# Fitting an antibody to a DUF2190 domain

Let's begin with a threonine. It sat in a loop of our target, a bacterial DUF2190 domain-containing protein, where both chains of the starting antibody Fv converged on it. Every structure and outcome here came from computational prediction and assessment of the interface, and none was measured.

The target: MKNFVQEGCYVEVTLPYARLSGEGVLVGTSLFGVCVVDGASGASINIHTEGVYDLTAATGAGTDAVVGAKAYWDNTNKRITPVATSNTYVGVFLAAKATADALARVRLNEMVV

The starting design: VH: EVKLVESGGGLVQPGGSLKLSCATSGFSFRRSLMYWVRQNSEKRLEWVAFINRDGGETFYADIVKGRFTISRDNAKNTLYLQMSRLKSEDTAMYYCTRKGFKVYTYDYELKYDYDWGQGTLVTVSA VL: DIQMTQTTSSLSASLGDRVTISCRASQDVKNSLNWYQQKPDGTVKLLIFYANKLQSGVPSRFSGSGSGTDYSLTISNLEQEDIATYFCQQTYDFPLTFGGGTKLEIL

In silico complex, binder last:
Amino acid sequence: MKNFVQEGCYVEVTLPYARLSGEGVLVGTSLFGVCVVDGASGASINIHTEGVYDLTAATGAGTDAVVGAKAYWDNTNKRITPVATSNTYVGVFLAAKATADALARVRLNEMVV
Amino acid sequence: EVKLVESGGGLVQPGGSLKLSCATSGFSFRRSLMYWVRQNSEKRLEWVAFINRDGGETFYADIVKGRFTISRDNAKNTLYLQMSRLKSEDTAMYYCTRKGFKVYTYDYELKYDYDWGQGTLVTVSA
Amino acid sequence: DIQMTQTTSSLSASLGDRVTISCRASQDVKNSLNWYQQKPDGTVKLLIFYANKLQSGVPSRFSGSGSGTDYSLTISNLEQEDIATYFCQQTYDFPLTFGGGTKLEIL
Repeated sequence: MKNFVQEGCYVEVTLPYARLSGEGVLVGTSLFGVCVVDGASGASINIHTEGVYDLTAATGAGTDAVVGAKAYWDNTNKRITPVATSNTYVGVFLAAKATADALARVRLNEMVV
Repeated sequence: EVKLVESGGGLVQPGGSLKLSCATSGFSFRRSLMYWVRQNSEKRLEWVAFINRDGGETFYADIVKGRFTISRDNAKNTLYLQMSRLKSEDTAMYYCTRKGFKVYTYDYELKYDYDWGQGTLVTVSA
Repeated sequence: DIQMTQTTSSLSASLGDRVTISCRASQDVKNSLNWYQQKPDGTVKLLIFYANKLQSGVPSRFSGSGSGTDYSLTISNLEQEDIATYFCQQTYDFPLTFGGGTKLEIL
């Protein structure tokens, strides 16, 4: 095993469902990141686990957010949401999100090593 | 070169149906948010429908809800609008529009691309 | 629904003038507002997004301002090519409603 392979913000995962490059993915219960390349379900790809990304977001009533609000991943619908219930905490909104905004700017929470 | 080319417009009687297509090239269609917007003979612009990247969320203007269906085929880079039970007030130029990223730059300024097609004319007349 | 009002339907000005086109929302749209130019040939182009951000490739003589319910597009140093109709659109909430448009004519 190499001591260092690359910057520590990249991990190789087995995709639990198909994703395109730049899309969010939740692996298991708690490992969230952004796909580096396209992959089918079951493919091994790298994901980014930190950084700022514009991600697919829920729209409609109750989905607006202010800068600094907590951002969650709805793994059923594969979307960023400000709604905490039944969703996984993944970061914070860095730009205000309108209810009609179908993308949200999110800084991913960094894992403490 | 970015292209959005609408087709499928024409003359149709009230109660009829049409399916509009928007063939796209020159950008990542599957990463783009897609919309239909129409302009009537009085030059008023009206948003018609929205579909997100994966097609999992759609929204419609109330005046077309239940009659129009927006859909997309990401493998063919094509947006659709199925129109049913057409009325005279649906007569308009129909535009396909997109919102997406242009380029991510190292200066941390994100730039959005907003592109409009040339439109396809739908005329609903007896 | 959020109603968008452009009370001035047409406006005349001279080359080199500074003009301001107003847009009012029926409720706070929190700067989620776009400005579009439609040329006489029917082509539509985004000028300003998020109330005050200049779209790439748009001349700097165009600027947007405002907040809450009141927004404006300003065109400085008016040129012949600026003959067009200008529309605002709120993008805060569905339906994504447009103003009625302001037609700009050059004397």

Numbering ran sequentially along each chain. That threonine was target T59, met by heavy-chain E57 and F59 and light-chain F94. Nearby, light-chain Y92 lay along target residues 98 to 100. Each step modified the working design, meaning the best so far.

## Heavy-chain R to V at position 30 and L to K at position 33

Incorporating V30 and K33 was predicted to reduce affinity sharply. Heavy-chain R30 had rested on target L20, and L33 on target A102 and L103. The variant could not be placed reliably. A positive charge may have suited that nonpolar patch poorly, but neither substitution was tested alone. We kept the starting design.

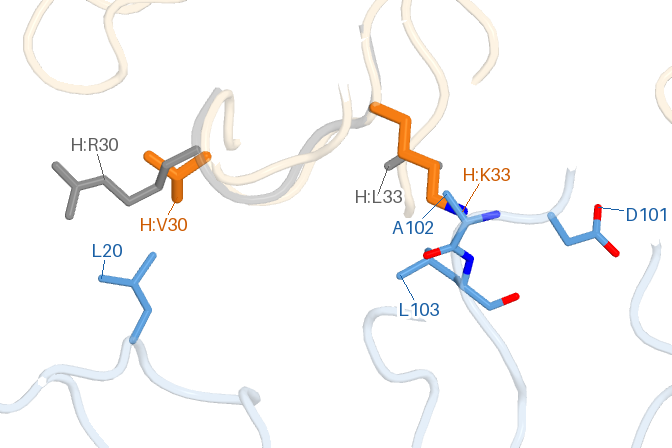
Heavy-chain R to V at position 30 and L to K at position 33, overlaid on the earlier pose, with old side chains gray, new ones orange and target L20, D101, A102 and L103 blue. Each close-up shows one of several predicted models, with close polar atoms joined by dashes; some don't hold up in repeat predictions, and the text doesn't count them.

## Heavy-chain Y to R at position 112 and light-chain T to G at position 91

The predicted verdict on R112 with G91 was a setback. Heavy-chain Y112 had hydrogen-bonded to target D54, whereas the arginine sat near target R105, positive beside positive. Light-chain 91 only grazed the target either way. Repulsion plausibly outweighed the polar contacts gained elsewhere, and the pair was dropped.

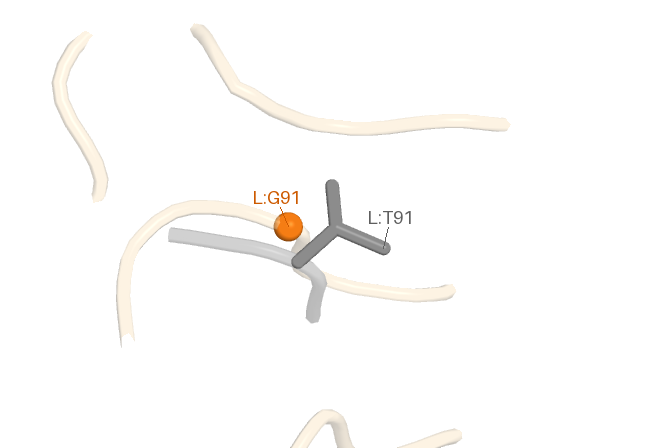
Light-chain T to G at position 91, with no target residue near enough to draw.

## Heavy-chain R to Q at position 31 and D to L at position 54

Q31 with L54: a much worse binder in the model. Heavy-chain R31 had hydrogen-bonded to the backbone of target S21, while heavy-chain D54 had no consistent partner. No dependable pose emerged, so the cause stayed uncertain, and neither was kept.

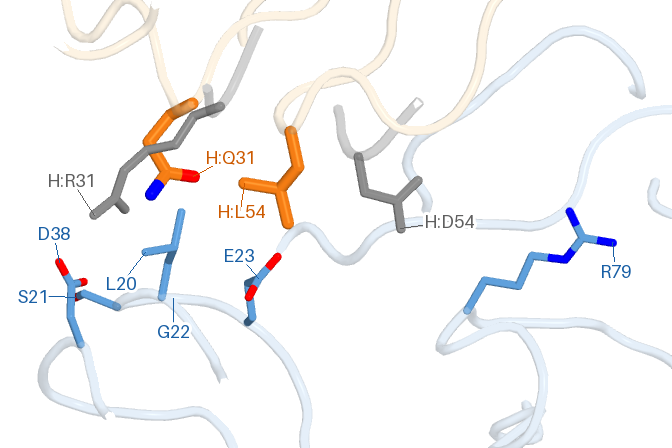
Heavy-chain R to Q at position 31 and D to L at position 54, with target L20, S21, D38 and R79.

## Heavy-chain R to M at position 30 and L to K at position 110

The M30 and K110 variant, set against the working design, was predicted to bind about equally. Methionine lay on target L20 as arginine had, suggesting that this contact needed no charge. Heavy-chain L110 had pressed against target D54 and R105, whereas lysine merely brushed R105 and a few other residues. The working design stood.

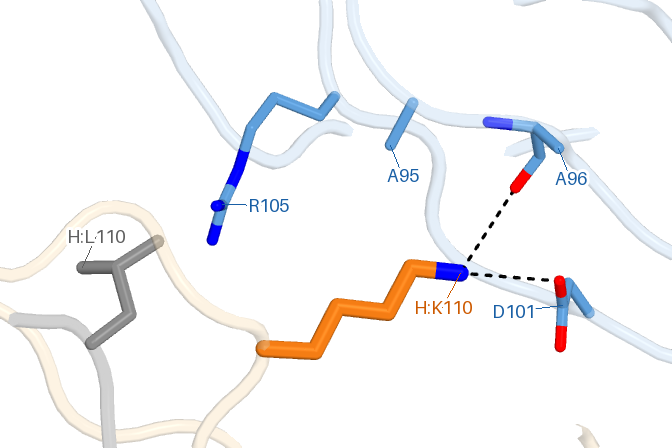
Heavy-chain L to K at position 110, with the old binder overlaid on the new pose near target A95, A96, D101 and R105.

## Heavy-chain R to T at position 31 and light-chain S to M at position 32

Versus the working design, T31 with M32 was expected to bind worse. Threonine lost arginine's hydrogen bond to target S21, probably for lack of reach. Methionine settled against target A96, K97 and A98, where serine had only skimmed A98. Despite this and new contacts elsewhere, we left both behind.

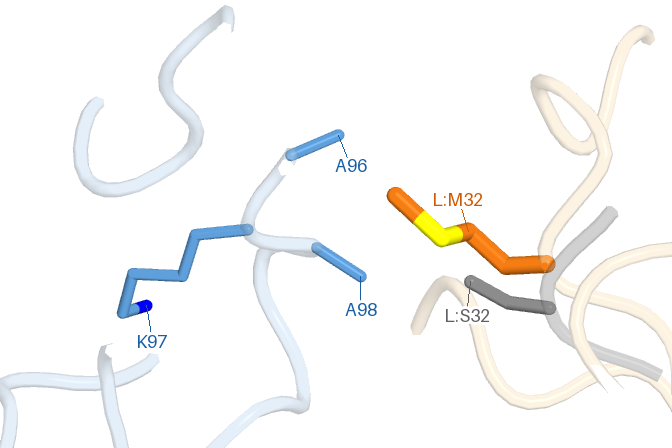
Light-chain S to M at position 32, beside target A96, K97 and A98.

## Heavy-chain N to Y at position 52 and light-chain Y to F at position 92

Incorporating Y52 and F92 left predicted affinity about the same. Where asparagine had made only glancing contact, heavy-chain Y52 lay against target T56, A57, R79 and A102 and hydrogen-bonded to A57 and T59. But heavy-chain E57 lost a hydrogen bond to T59 and its packing against R79.

Light-chain F92, lacking a hydroxyl, gave up the bond to target D64 while keeping its backbone bonds to T99 and A100. Gains and losses may have cancelled, and neither substitution went forward.

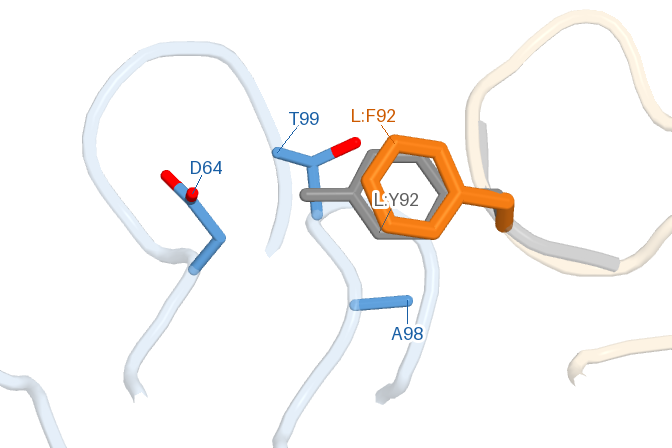
Light-chain Y to F at position 92, with target D64, A98 and T99.

## Heavy-chain G to P at position 100 and light-chain F to K at position 94

For P100 with K94, the prediction was a setback. Heavy-chain 100 had no lasting target contact in either form, though proline restricts a loop's shape. Light-chain F94 had covered target T59 and A100. Lysine still met A100 and hydrogen-bonded to T59, but the pose moved, and heavy-chain F59 and E57 lost packing against target T59 and R79, respectively. The ring may have steadied that corner, and the pair was set aside.

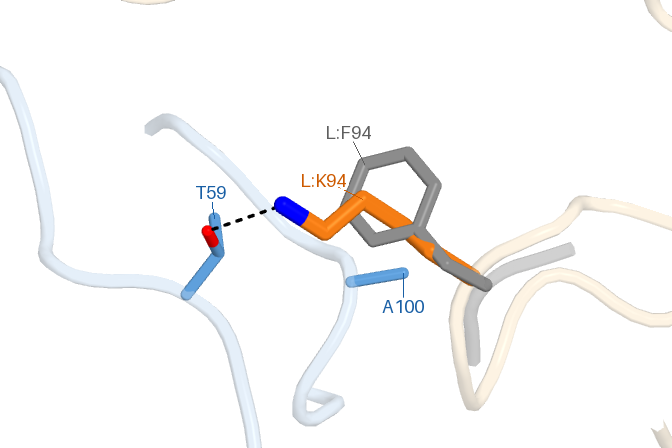
Light-chain F to K at position 94, with target T59 and A100.

## Heavy-chain R to I at position 30 and F to Y at position 59

I30 with Y59: a better binder, by prediction. Isoleucine maintained the contact with target L20. Tyrosine stayed against target T59, as phenylalanine had, and added hydrogen bonds to its side chain and backbone. Notice the economy: one hydroxyl, with the ring preserved. That seemed the likelier contributor, though it was not isolated. Both entered the working design.

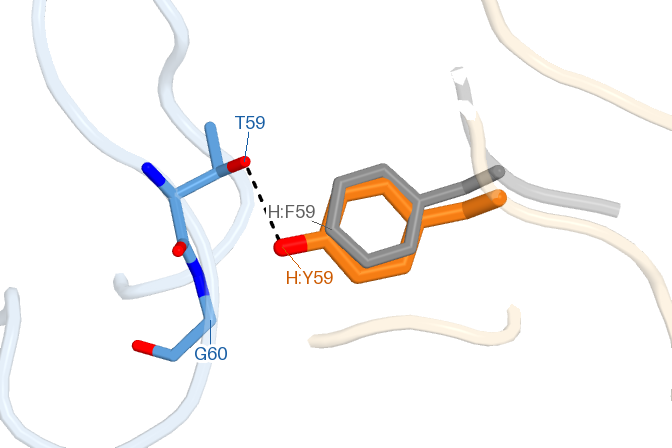
Heavy-chain F to Y at position 59, with target T59 and G60.

## Heavy-chain R to L at position 31 and N to L at position 52

The variant with L31 and L52 was modelled as a weaker binder than the new working design. Leucine's side chain could not replace the hydrogen bond from heavy-chain R31 to target S21. Position 52 remained at the fringe of target R79, and heavy-chain E57 lost a hydrogen bond to T59. Two polar losses probably explained the decline, and we kept neither leucine.

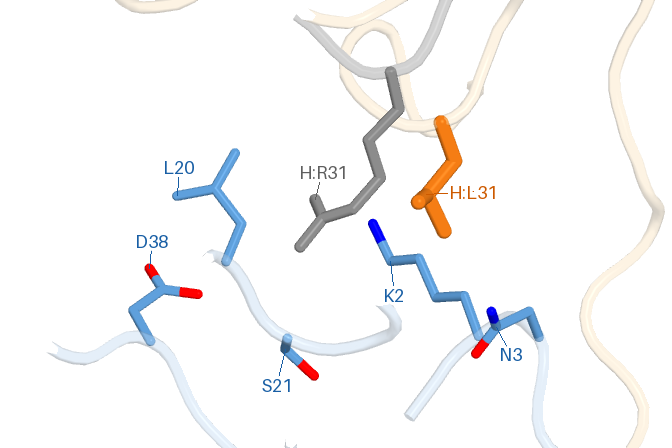
Heavy-chain R to L at position 31, with target L20, S21 and D38.

## Heavy-chain Y to V at position 104 and light-chain L to F at position 96

Versus the working design, V104 with F96 was predicted to bind worse. Valine grazed target V52 and Y53, where tyrosine had held no stable contact, and phenylalanine met target A100 more fully than leucine had. However, heavy-chain R53 left target L103, and heavy-chain Y59 lost its bond to the T59 backbone. The larger ring may have disturbed its neighbours. Both were discarded.

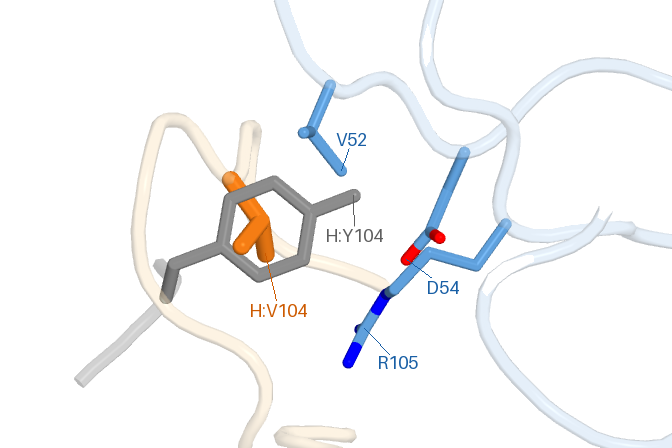
Heavy-chain Y to V at position 104, with the old binder overlaid on the new pose near target V52, D54 and R105.

## Heavy-chain L to V at position 110 and light-chain F to N at position 94

Incorporating V110 and N94 reduced predicted affinity. Valine scarcely reached target R105, on which leucine had rested. Asparagine lost phenylalanine's contact with target T59 and only brushed A100. The pose shifted, and heavy-chain Y59 lost its packing and backbone bond at T59. Again, removing light-chain F94 coincided with movement, suggesting a bracing role. The working design stayed.

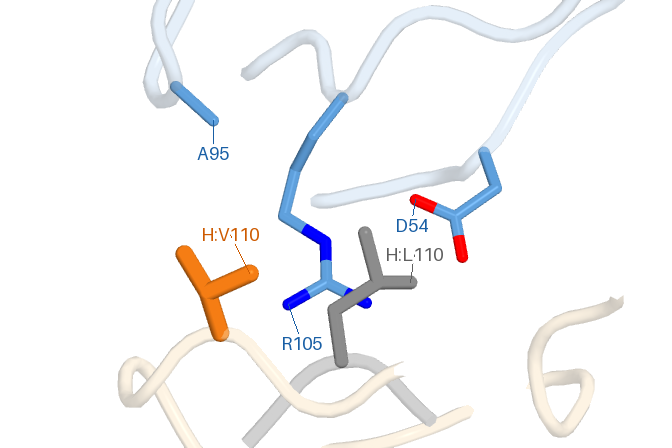
Heavy-chain L to V at position 110, with target D54, A95 and R105.

## Heavy-chain I to N at position 30 and light-chain L to R at position 96

The computed result for N30 with R96 was a major setback. Heavy-chain I30 had leaned on target L20, and light-chain L96 had lightly touched target A100. The variant gave no trustworthy pose. Polar groups may have been unwelcome at these nonpolar spots, though arginine had served at position 30, perhaps through its long hydrocarbon stem. Neither was retained.

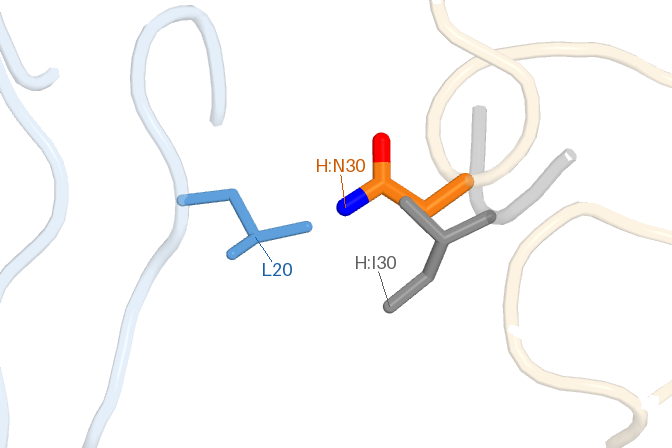
Heavy-chain I to N at position 30, beside target L20.

## Heavy-chain Y to F at position 104 and light-chain D to S at position 93

F104 with S93: a better binder in the model. Heavy-chain 104 had no regular target contact before or after, and serine gave up aspartate's hydrogen bond to target T99. Heavy-chain Y112 gained contact with target L103 as heavy-chain R53 lost it. These contacts did not explain the gain, but both substitutions were carried forward.

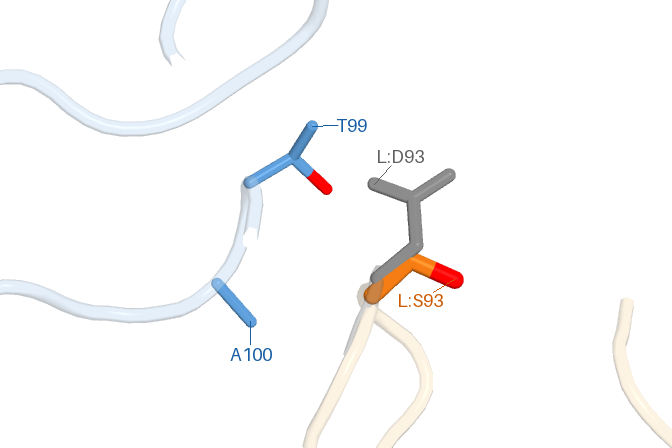
Light-chain D to S at position 93, with target T99 and A100.

## Heavy-chain G to Q at position 56 and E to I at position 57

The Q56 and I57 variant, set against the working design, was predicted to be far weaker. Glutamine lost glycine's faint contact with target R79. Isoleucine still lay against R79 but could supply neither glutamate's salt bridge to it nor its hydrogen bond to target T59. Farther away, heavy-chain R31 lost a salt bridge to target D38, and Y112 left target L103. Removing the carboxylate was the likeliest cause, and we dropped both.

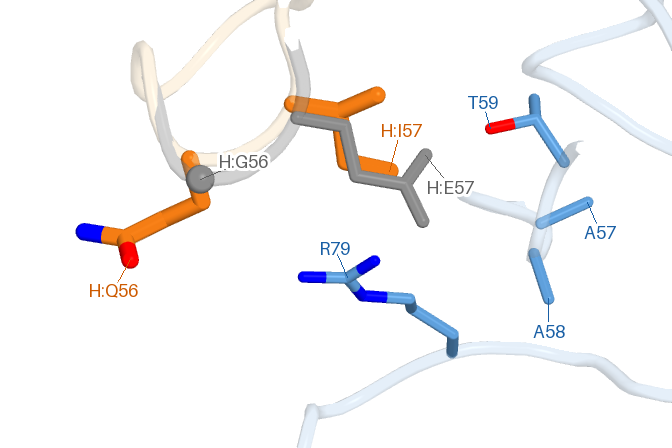
Heavy-chain G to Q at position 56 and E to I at position 57, with target A57, A58, T59 and R79.

## Heavy-chain L to D at position 33 and M to F at position 34

Versus the working design, D33 with F34 was expected to bind better. Aspartate only skimmed target A102, giving up leucine's packing on A102 and L103, and position 34 made no sustained contact either way. Yet heavy-chain R31, R53 and E57 gained packing on target L20, L103 and A58, respectively. The loops may have settled differently, an indirect effect attributable to neither substitution alone. Both were kept.

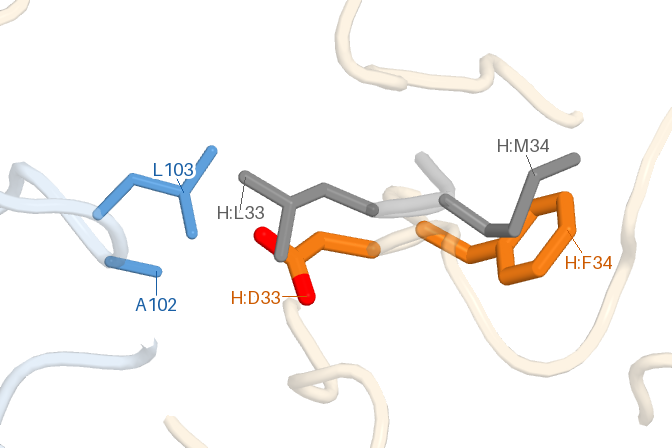
Heavy-chain L to D at position 33 and M to F at position 34, with target A102 and L103.

## What this target wanted

That brought us to the best design overall, with a confidently modelled interface and far better predicted binding than the start. It carried heavy-chain I30, D33, F34, Y59 and F104, plus light-chain S93.

The final design: VH: EVKLVESGGGLVQPGGSLKLSCATSGFSFIRSDFYWVRQNSEKRLEWVAFINRDGGETYYADIVKGRFTISRDNAKNTLYLQMSRLKSEDTAMYYCTRKGFKVFTYDYELKYDYDWGQGTLVTVSA VL: DIQMTQTTSSLSASLGDRVTISCRASQDVKNSLNWYQQKPDGTVKLLIFYANKLQSGVPSRFSGSGSGTDYSLTISNLEQEDIATYFCQQTYSFPLTFGGGTKLEIL

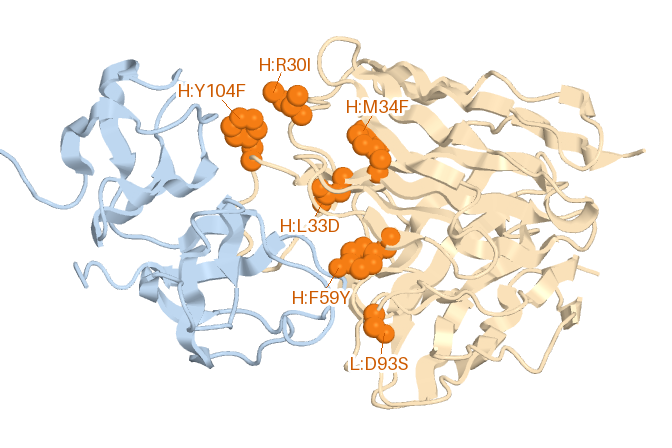
The whole final complex, with the target pale blue, the binder pale orange and side chains that differ from the start as orange spheres.

So, back to our threonine. The predictions favored surrounding target T59 with hydrogen-bond partners: heavy-chain Y59, which also reached target G60, and heavy-chain E57, which joined heavy-chain D54 in pairing with target R79. At heavy-chain 31 they favored arginine, long and positive enough to engage target S21 and D38.

Nonpolar contacts completed the site, with heavy-chain I30 on target L20, heavy-chain F101, Y112 and R53 around target L103, and light-chain F94 on target A100. Light-chain Y92 held target T99 and A100 through its backbone.

Because substitutions always came in pairs, the cautions remained inferences. The predictions argued against replacing heavy-chain R31, making heavy-chain 57 nonpolar, removing the ring at light-chain 94, enlarging light-chain 96, or placing a positive charge at heavy-chain 33 or 112.